Student: The design is a 91-residue minibinder, and its target is a sensor of an ECF-type sigma factor from unclassified Bacteroidota.

Target: MKKLNLLFIVIVTFYYNSYAQCDENCKRMEQIKSQKVAFITNKLQLTVEESQQFWPLYNEKNKKAEDLDKQEKIVMRNYKKNKENLTSNELELLSDKLMEIELTCAKLDAEYYQKYKKVLPVNKILELNVAERQFKHELLKQLKGCNVAKE

Starting design: SEQRERIRRWLESLSDDNLVTLYAIRKGEARRLRTLNPELHRLSKAISGAAARLYTARRAGDPRAERYLDELTDAYVQDPRGDAEVDIALS

The predicted pose of the binder on its target:
Amino acid sequence: MKKLNLLFIVIVTFYYNSYAQCDENCKRMEQIKSQKVAFITNKLQLTVEESQQFWPLYNEKNKKAEDLDKQEKIVMRNYKKNKENLTSNELELLSDKLMEIELTCAKLDAEYYQKYKKVLPVNKILELNVAERQFKHELLKQLKGCNVAKE
Amino acid sequence: SEQRERIRRWLESLSDDNLVTLYAIRKGEARRLRTLNPELHRLSKAISGAAARLYTARRAGDPRAERYLDELTDAYVQDPRGDAEVDIALS
């Protein structure tokens, strides 16, 4: 009884501490997200209505894409850690899962393209790819080193 | 090579916030390029992964940070976009 209660408390404490530890990285990522919203909204000349309909869809897609990225990482970690001990059947299951993830990523892109067409004119959907590359260029300008000689 | 050393020095000098920014750039590119340019997709994943590992190692005081910096440098050197991006950052 006493050991079980202590283990539960330790597990809950680790869970809360892990959540708290992402604050600094989350702050920078949130800044980048805000900059992206402002830049793309301006670049595409999104109306208020277009912005209110588009950005929730864009964020929803990115959350699903992030979950797929995590699933892919888990599969690859399992393979790298265990490859000398995996049977042929287990290797095939991992390989099949990777292919399923690739197919799901492509289906996700197609699904959200159809959703974007309902809320944006197609010319703005085409310009989205251009605007994202331009935003990357703006972020690259922010990557200054502290100690690099120019000589 | 001189170019590799230039890239390594630049990457070593990046703040933690700038490593997060580099990660974000390359993660976004990897997602966009999956079907459009598989080779650049793979290179973007290599750079974003190495940037994340370096960031985590530096924050933890992990001695593997030197190895992760070398991995990030090697990935950047192999990327055909790398020289132009370093020039933009250092301009």
């Amino acid at each position: 009884m006493k050991k079980l209660n202590l283990l539960f408390i330790v597990i809950v404490t680790f869970y809360y501490n892990s959540y708290a530890q992402c604050d600094e990285n989350c702050k920078r990522m949130e800044q980048i997200k805000s900059q992206k919203v402002a830049f793309i909204t301006n670049k595409l000349q999104l109306t208020v209505e277009e912005s209110q309909q588009f950005w929730p869809l864009y964020n929803e897609k990115n959350k699903k894409a992030e979950d797929l990225d995590k699933q892919e990482k888990i599969v690859m970690r399992n393979y790298k850690k265990n490859k000398e001990n995996l049977t042929s059947n287990e290797l095939e299951l991992l390989s099949d899962k990777l292919m399923e993830i690739e197919l799901t990523c492509a289906k996700l892109d197609a699904e959200y393209y159809q959703k974007y067409k309902k809320v944006l004119p197609v010319n703005k959907i085409l310009e989205l790819n251009v605007a994202e590359r331009q935003f990357k260029h703006e972020l690259l300008k922010q990557l200054k080193g502290c100690n690099v000689a120019k000589e | 090579s001189e170019q590799r050393e230039r890239i390594r020095r630049w990457l070593e000098s990046l703040s933690d916030d700038n490593l997060v920014t580099l990660y974000a750039i390359r993660k976004g590119e990897a997602r966009r390029l999956r079907t459009l340019n598989p080779e650049l997709h793979r290179l973007s994943k290599a750079i974003s992964g190495a940037a994340a590992r370096l960031y985590t190692a530096r924050r933890a005081g992990d001695p593997r940070a030197e190895r992760y910096l070398d991995e990030l440098t090697d990935a950047y050197v192999q990327d055909p976009r790398g020289d132009a991006e370093v020039d933009i950052a250092l301009s």

How does the binder sit?

Tutor: All structures and outcomes here are computed predictions, not measurements. The binder's helix 2 lays V20, T21, A24 and I25 across a patch including target M29, I32, L139, L140 and L143, then continues into a run of salt bridges. Helices 1 and 5 gather around target L143.

Student: What happens with the edits L22Q and R81Q?

Tutor: Binder L22, in helix 2, rests against target L143, while R81, in helix 5, lies near the like-charged target K136. The pair brings a large predicted loss, with no reliable placement of the binder. Putting a polar group beside L143 may be responsible, but this step cannot separate the edits.

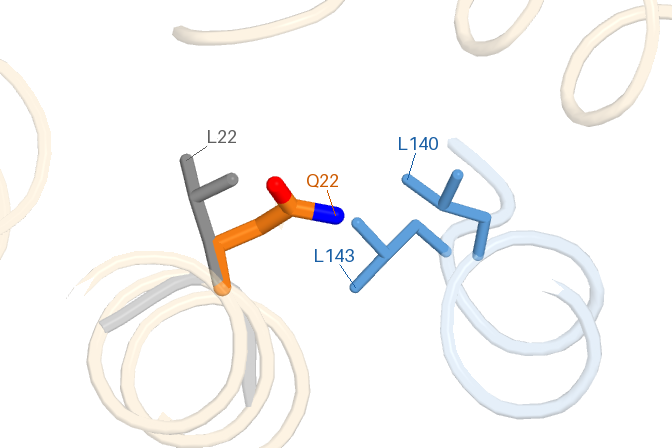
L22Q overlaid on the parent pose near target L140 and L143, with the old side chain gray, the new one orange and target residues blue. These views use one predicted model apiece and draw its polar contacts as dashes; the text counts only contacts that most of the models share.

Student: And E29R?

Tutor: Binder E29, in helix 2, forms a salt bridge with target K136. Predicted binding is sharply reduced, and no convincing complex emerges. Reversing the charge probably turns attraction into repulsion.

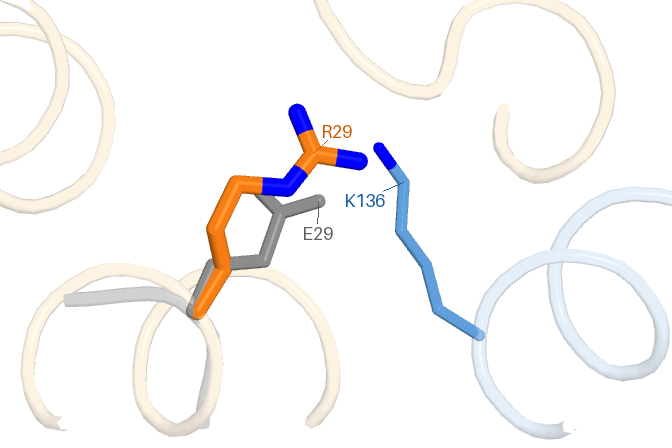
E29R overlaid on the parent pose beside target K136.

Student: What about W10Y with S91Q?

Tutor: Binder W10, in helix 1, touches target L143 and hydrogen-bonds to its backbone; the terminal S91 bonds through its backbone to target K144. Predicted binding is essentially unchanged, so the parent sequence stays. Y10 only grazes target L143 and V148, and Q91 has no lasting contact, suggesting the original contacts are dispensable.

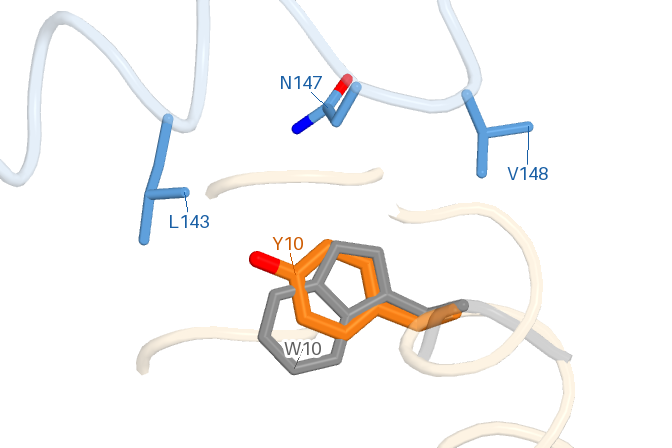
W10Y near target L143, N147 and V148, with the old binder overlaid on the new pose.

Student: How do I25R and R59K fare?

Tutor: Binder I25 nestles against target K136, L139 and L140; R59, in helix 3, has no steady partner. Together the edits are predicted to be severely damaging, leaving the binding mode unresolved. A positive charge among leucines and beside a lysine is the likelier cause, though neither edit is tested alone.

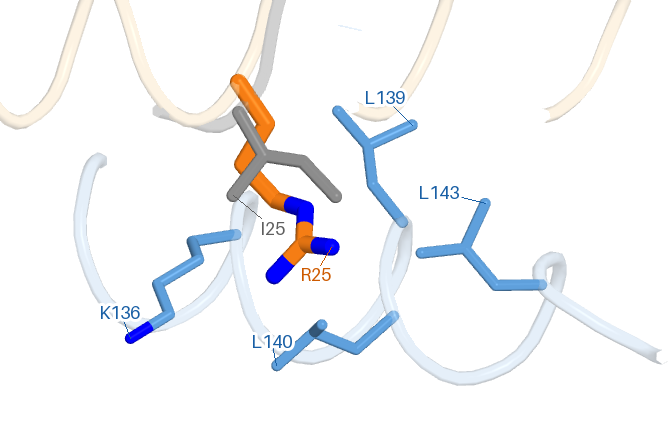
I25R overlaid on the parent pose among target K136, L139, L140 and L143.

Student: What does T35H do?

Tutor: Binder T35, in helix 2, makes no consistent target contact. The edit is predicted to improve binding and enters the parent sequence. H35 lies against target E102 and A106, so its larger ring probably spans a gap that threonine cannot.

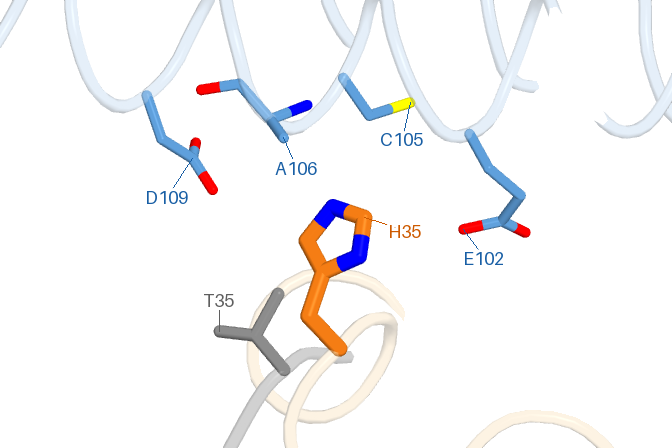
T35H with target E102, C105, A106 and D109.

Student: And N18E?

Tutor: In the parent sequence, N18 of helix 2 touches target L143. This step is a predicted gain and is kept. E18 retains that contact and hydrogen-bonds to the backbone of target K144 and G145. Carboxylates accept hydrogen bonds well from backbone amides, which may anchor this target loop. Binder S13 and A89 also gain backbone hydrogen bonds, while L90 leaves target V148.

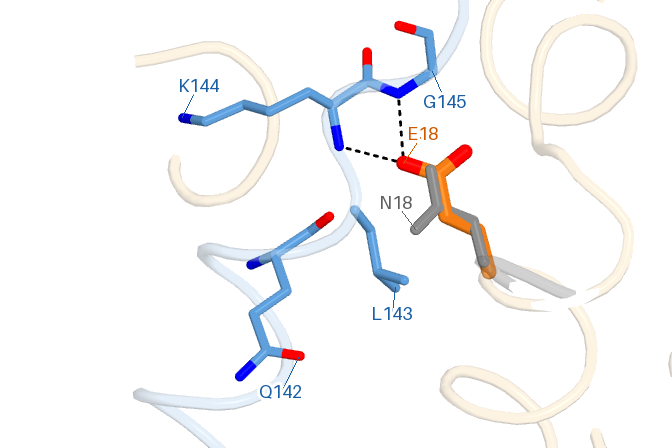
N18E with target Q142, L143, K144 and G145.

Student: What about E2A with E85D?

Tutor: Binder E2, in helix 1, has no stable contact; E85, in helix 5, pairs with target K136 and touches L140. The edits are predicted to be tolerated, without displacing the parent sequence. A2 stays unengaged, and the shorter D85 keeps L140 but loses the salt bridge, which therefore seems nonessential.

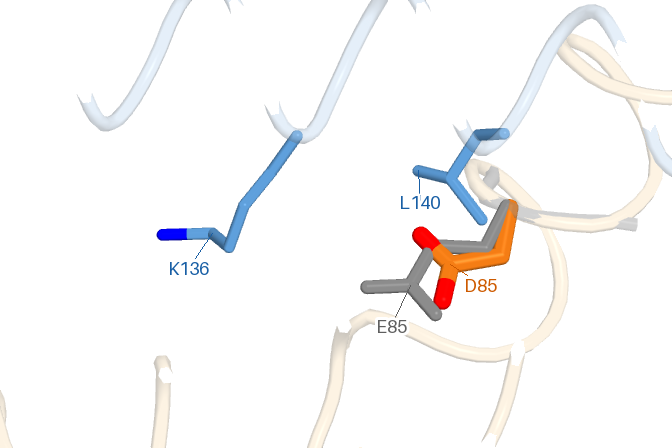
E85D with target K136 and L140.

Student: How does L36K fare?

Tutor: Binder L36, in helix 2, has no persistent target contact. The edit is predicted to impair binding greatly, and no dependable pose results. The contacts do not explain this; perhaps leucine supports the binder's own fold.

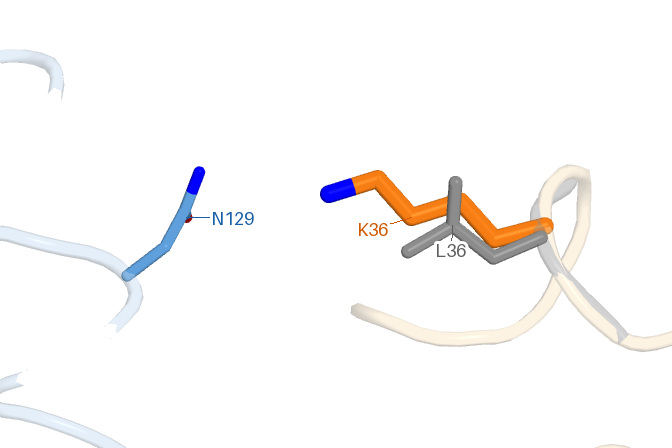
L36K overlaid on the parent pose near target N129.

Student: And L14E?

Tutor: Binder L14, in the loop before helix 2, leans on target L143. The predicted loss is large, with the binder's position uncertain. A carboxylate probably disrupts the hydrophobic enclosure around that leucine.

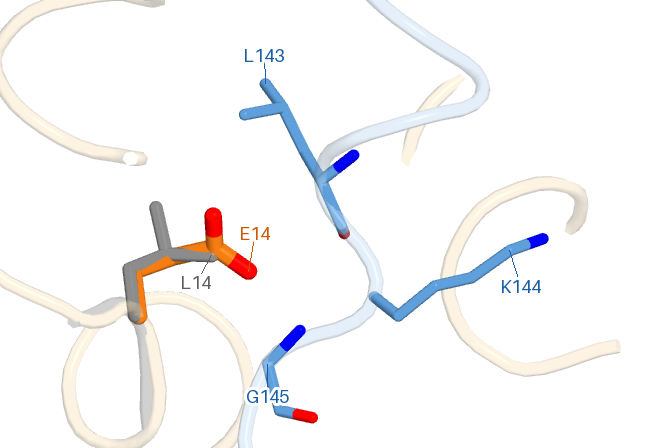
L14E overlaid on the parent pose near target L143, K144 and G145.

Student: What comes of G28D?

Tutor: Binder G28, in helix 2, has no regular partner. Predicted binding is about unchanged, and the edit is not kept. D28 forms a salt bridge with target K36, while binder R32 shifts from target R133 to E132. The cost of stripping water from the charges may offset the new bridge.

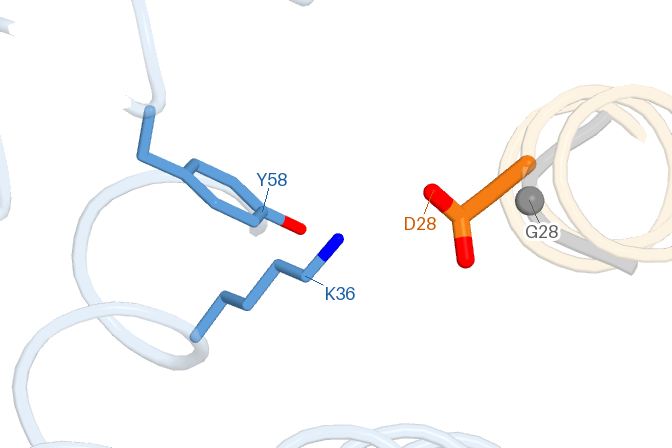
G28D with target K36 and Y58.

Student: What if E85D comes with R26H?

Tutor: Binder R26, in helix 2, lacks a steady contact, while E85 meets target K136 and L140. The combination is expected to enhance affinity, and both edits join the parent sequence. H26 remains unengaged, D85 keeps both contacts, salt bridge included, and binder R32 gains a hydrogen bond and packing with target N129. Since E85D is neutral alongside E2A, R26H may help indirectly, but it is never tested alone.

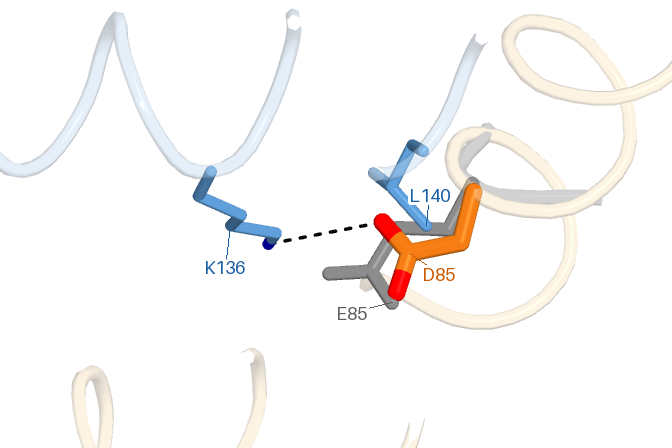
E85D beside target K136 and L140.

Student: And L22K?

Tutor: Binder L22 still rests on target L143. Predicted binding is greatly reduced, with no trustworthy arrangement of the complex. Together with the step containing L22Q, this suggests the position needs a nonpolar side chain.

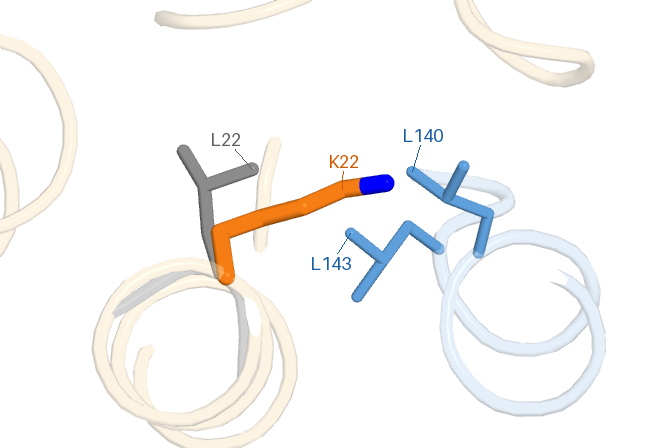
L22K overlaid on the parent pose near target L140 and L143.

Student: What does T21W do?

Tutor: Binder T21 hydrogen-bonds to target R28 and fits against I32, L139 and L143. The edit is expected to reduce affinity substantially. W21 keeps I32 and L139 and reaches target Q35 and Q142, but loses L143 and the hydrogen bond. Binder D17 gains a salt bridge to R28, yet the ring is probably too bulky for this site.

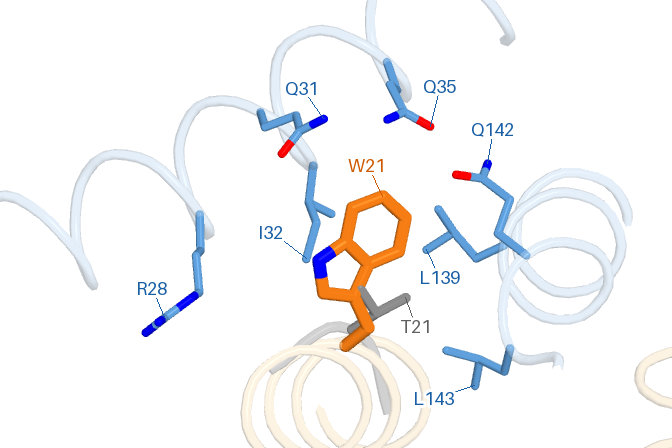
T21W among target R28, I32, Q35, L139, Q142 and L143.

Student: How about D17S?

Tutor: Binder D17, in helix 2, lies against target R28. The edit is predicted to be tolerated but is not carried forward. Serine only brushes R28, so that packing apparently contributes little.

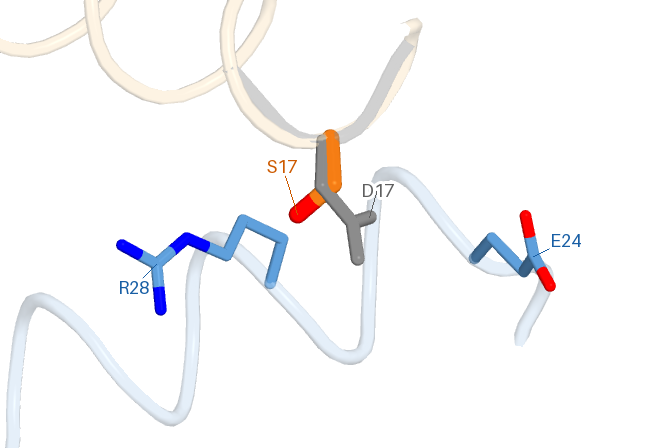
D17S with target E24 and R28.

Student: And R81M?

Tutor: Binder R81 holds its positive charge near target K136. Predicted binding is effectively unchanged, and the parent sequence stands. M81 makes no lasting contact, suggesting any repulsion removed is minor.

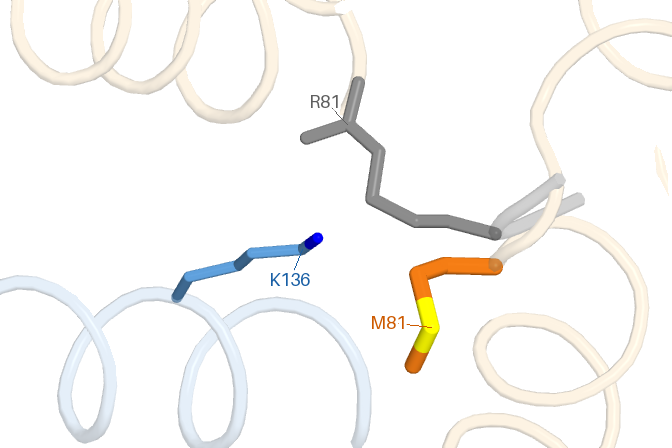
R81M with target K136.

Student: What happens with S13M?

Tutor: Binder S13, in helix 1, touches target G145 and shares a backbone hydrogen bond with C146. There is no clear predicted gain or loss, so serine stays. M13 keeps G145 and trades the bond for contact with target N147, perhaps an even exchange.

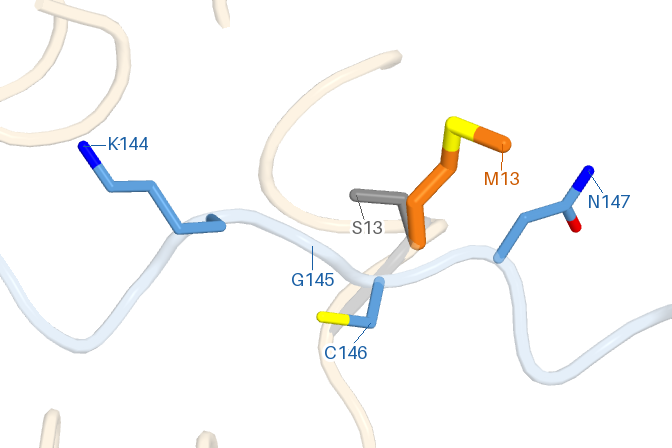
S13M with target K144, G145, C146 and N147.

Student: Which design is best overall?

Tutor: The one carrying N18E, R26H, T35H and E85D. Its predicted binding is greatly improved over the start, and its interface is modelled with confidence.

Final design: SEQRERIRRWLESLSDDELVTLYAIHKGEARRLRHLNPELHRLSKAISGAAARLYTARRAGDPRAERYLDELTDAYVQDPRGDADVDIALS

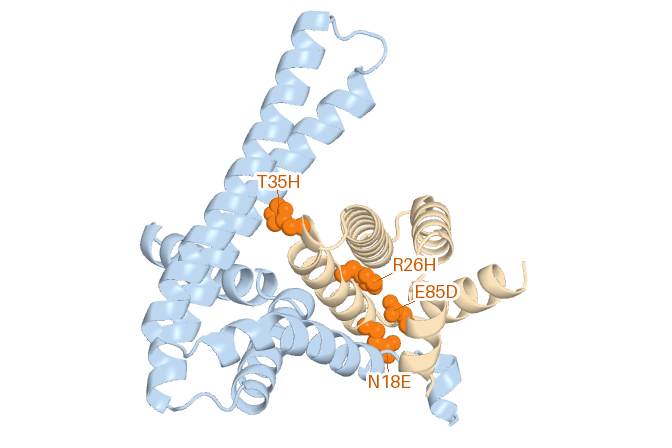
The final complex, with the target pale blue, the binder pale orange and side chains that differ from the start as orange spheres.

Student: What does this target want from a binder?

Tutor: The predictions favor nonpolar side chains at binder positions 14, 22 and 25 against target L139, L140 and L143, with a compact hydrogen-bonding threonine at 21. Around that core, they favor glutamate at 18 for the target's loop backbone, glutamate at 29 for target K136, and histidine at 35 against target A106. Binder K27, R31, R34 and K45 meet the target's acidic patch, though no step tests them. Binder positions 10, 13, 17, 28, 81, 85 and 91 tolerate the edits tried. The predictions argue against charges in the hydrophobic core, a positive residue at 29, a bulky ring at 21 and lysine at 36.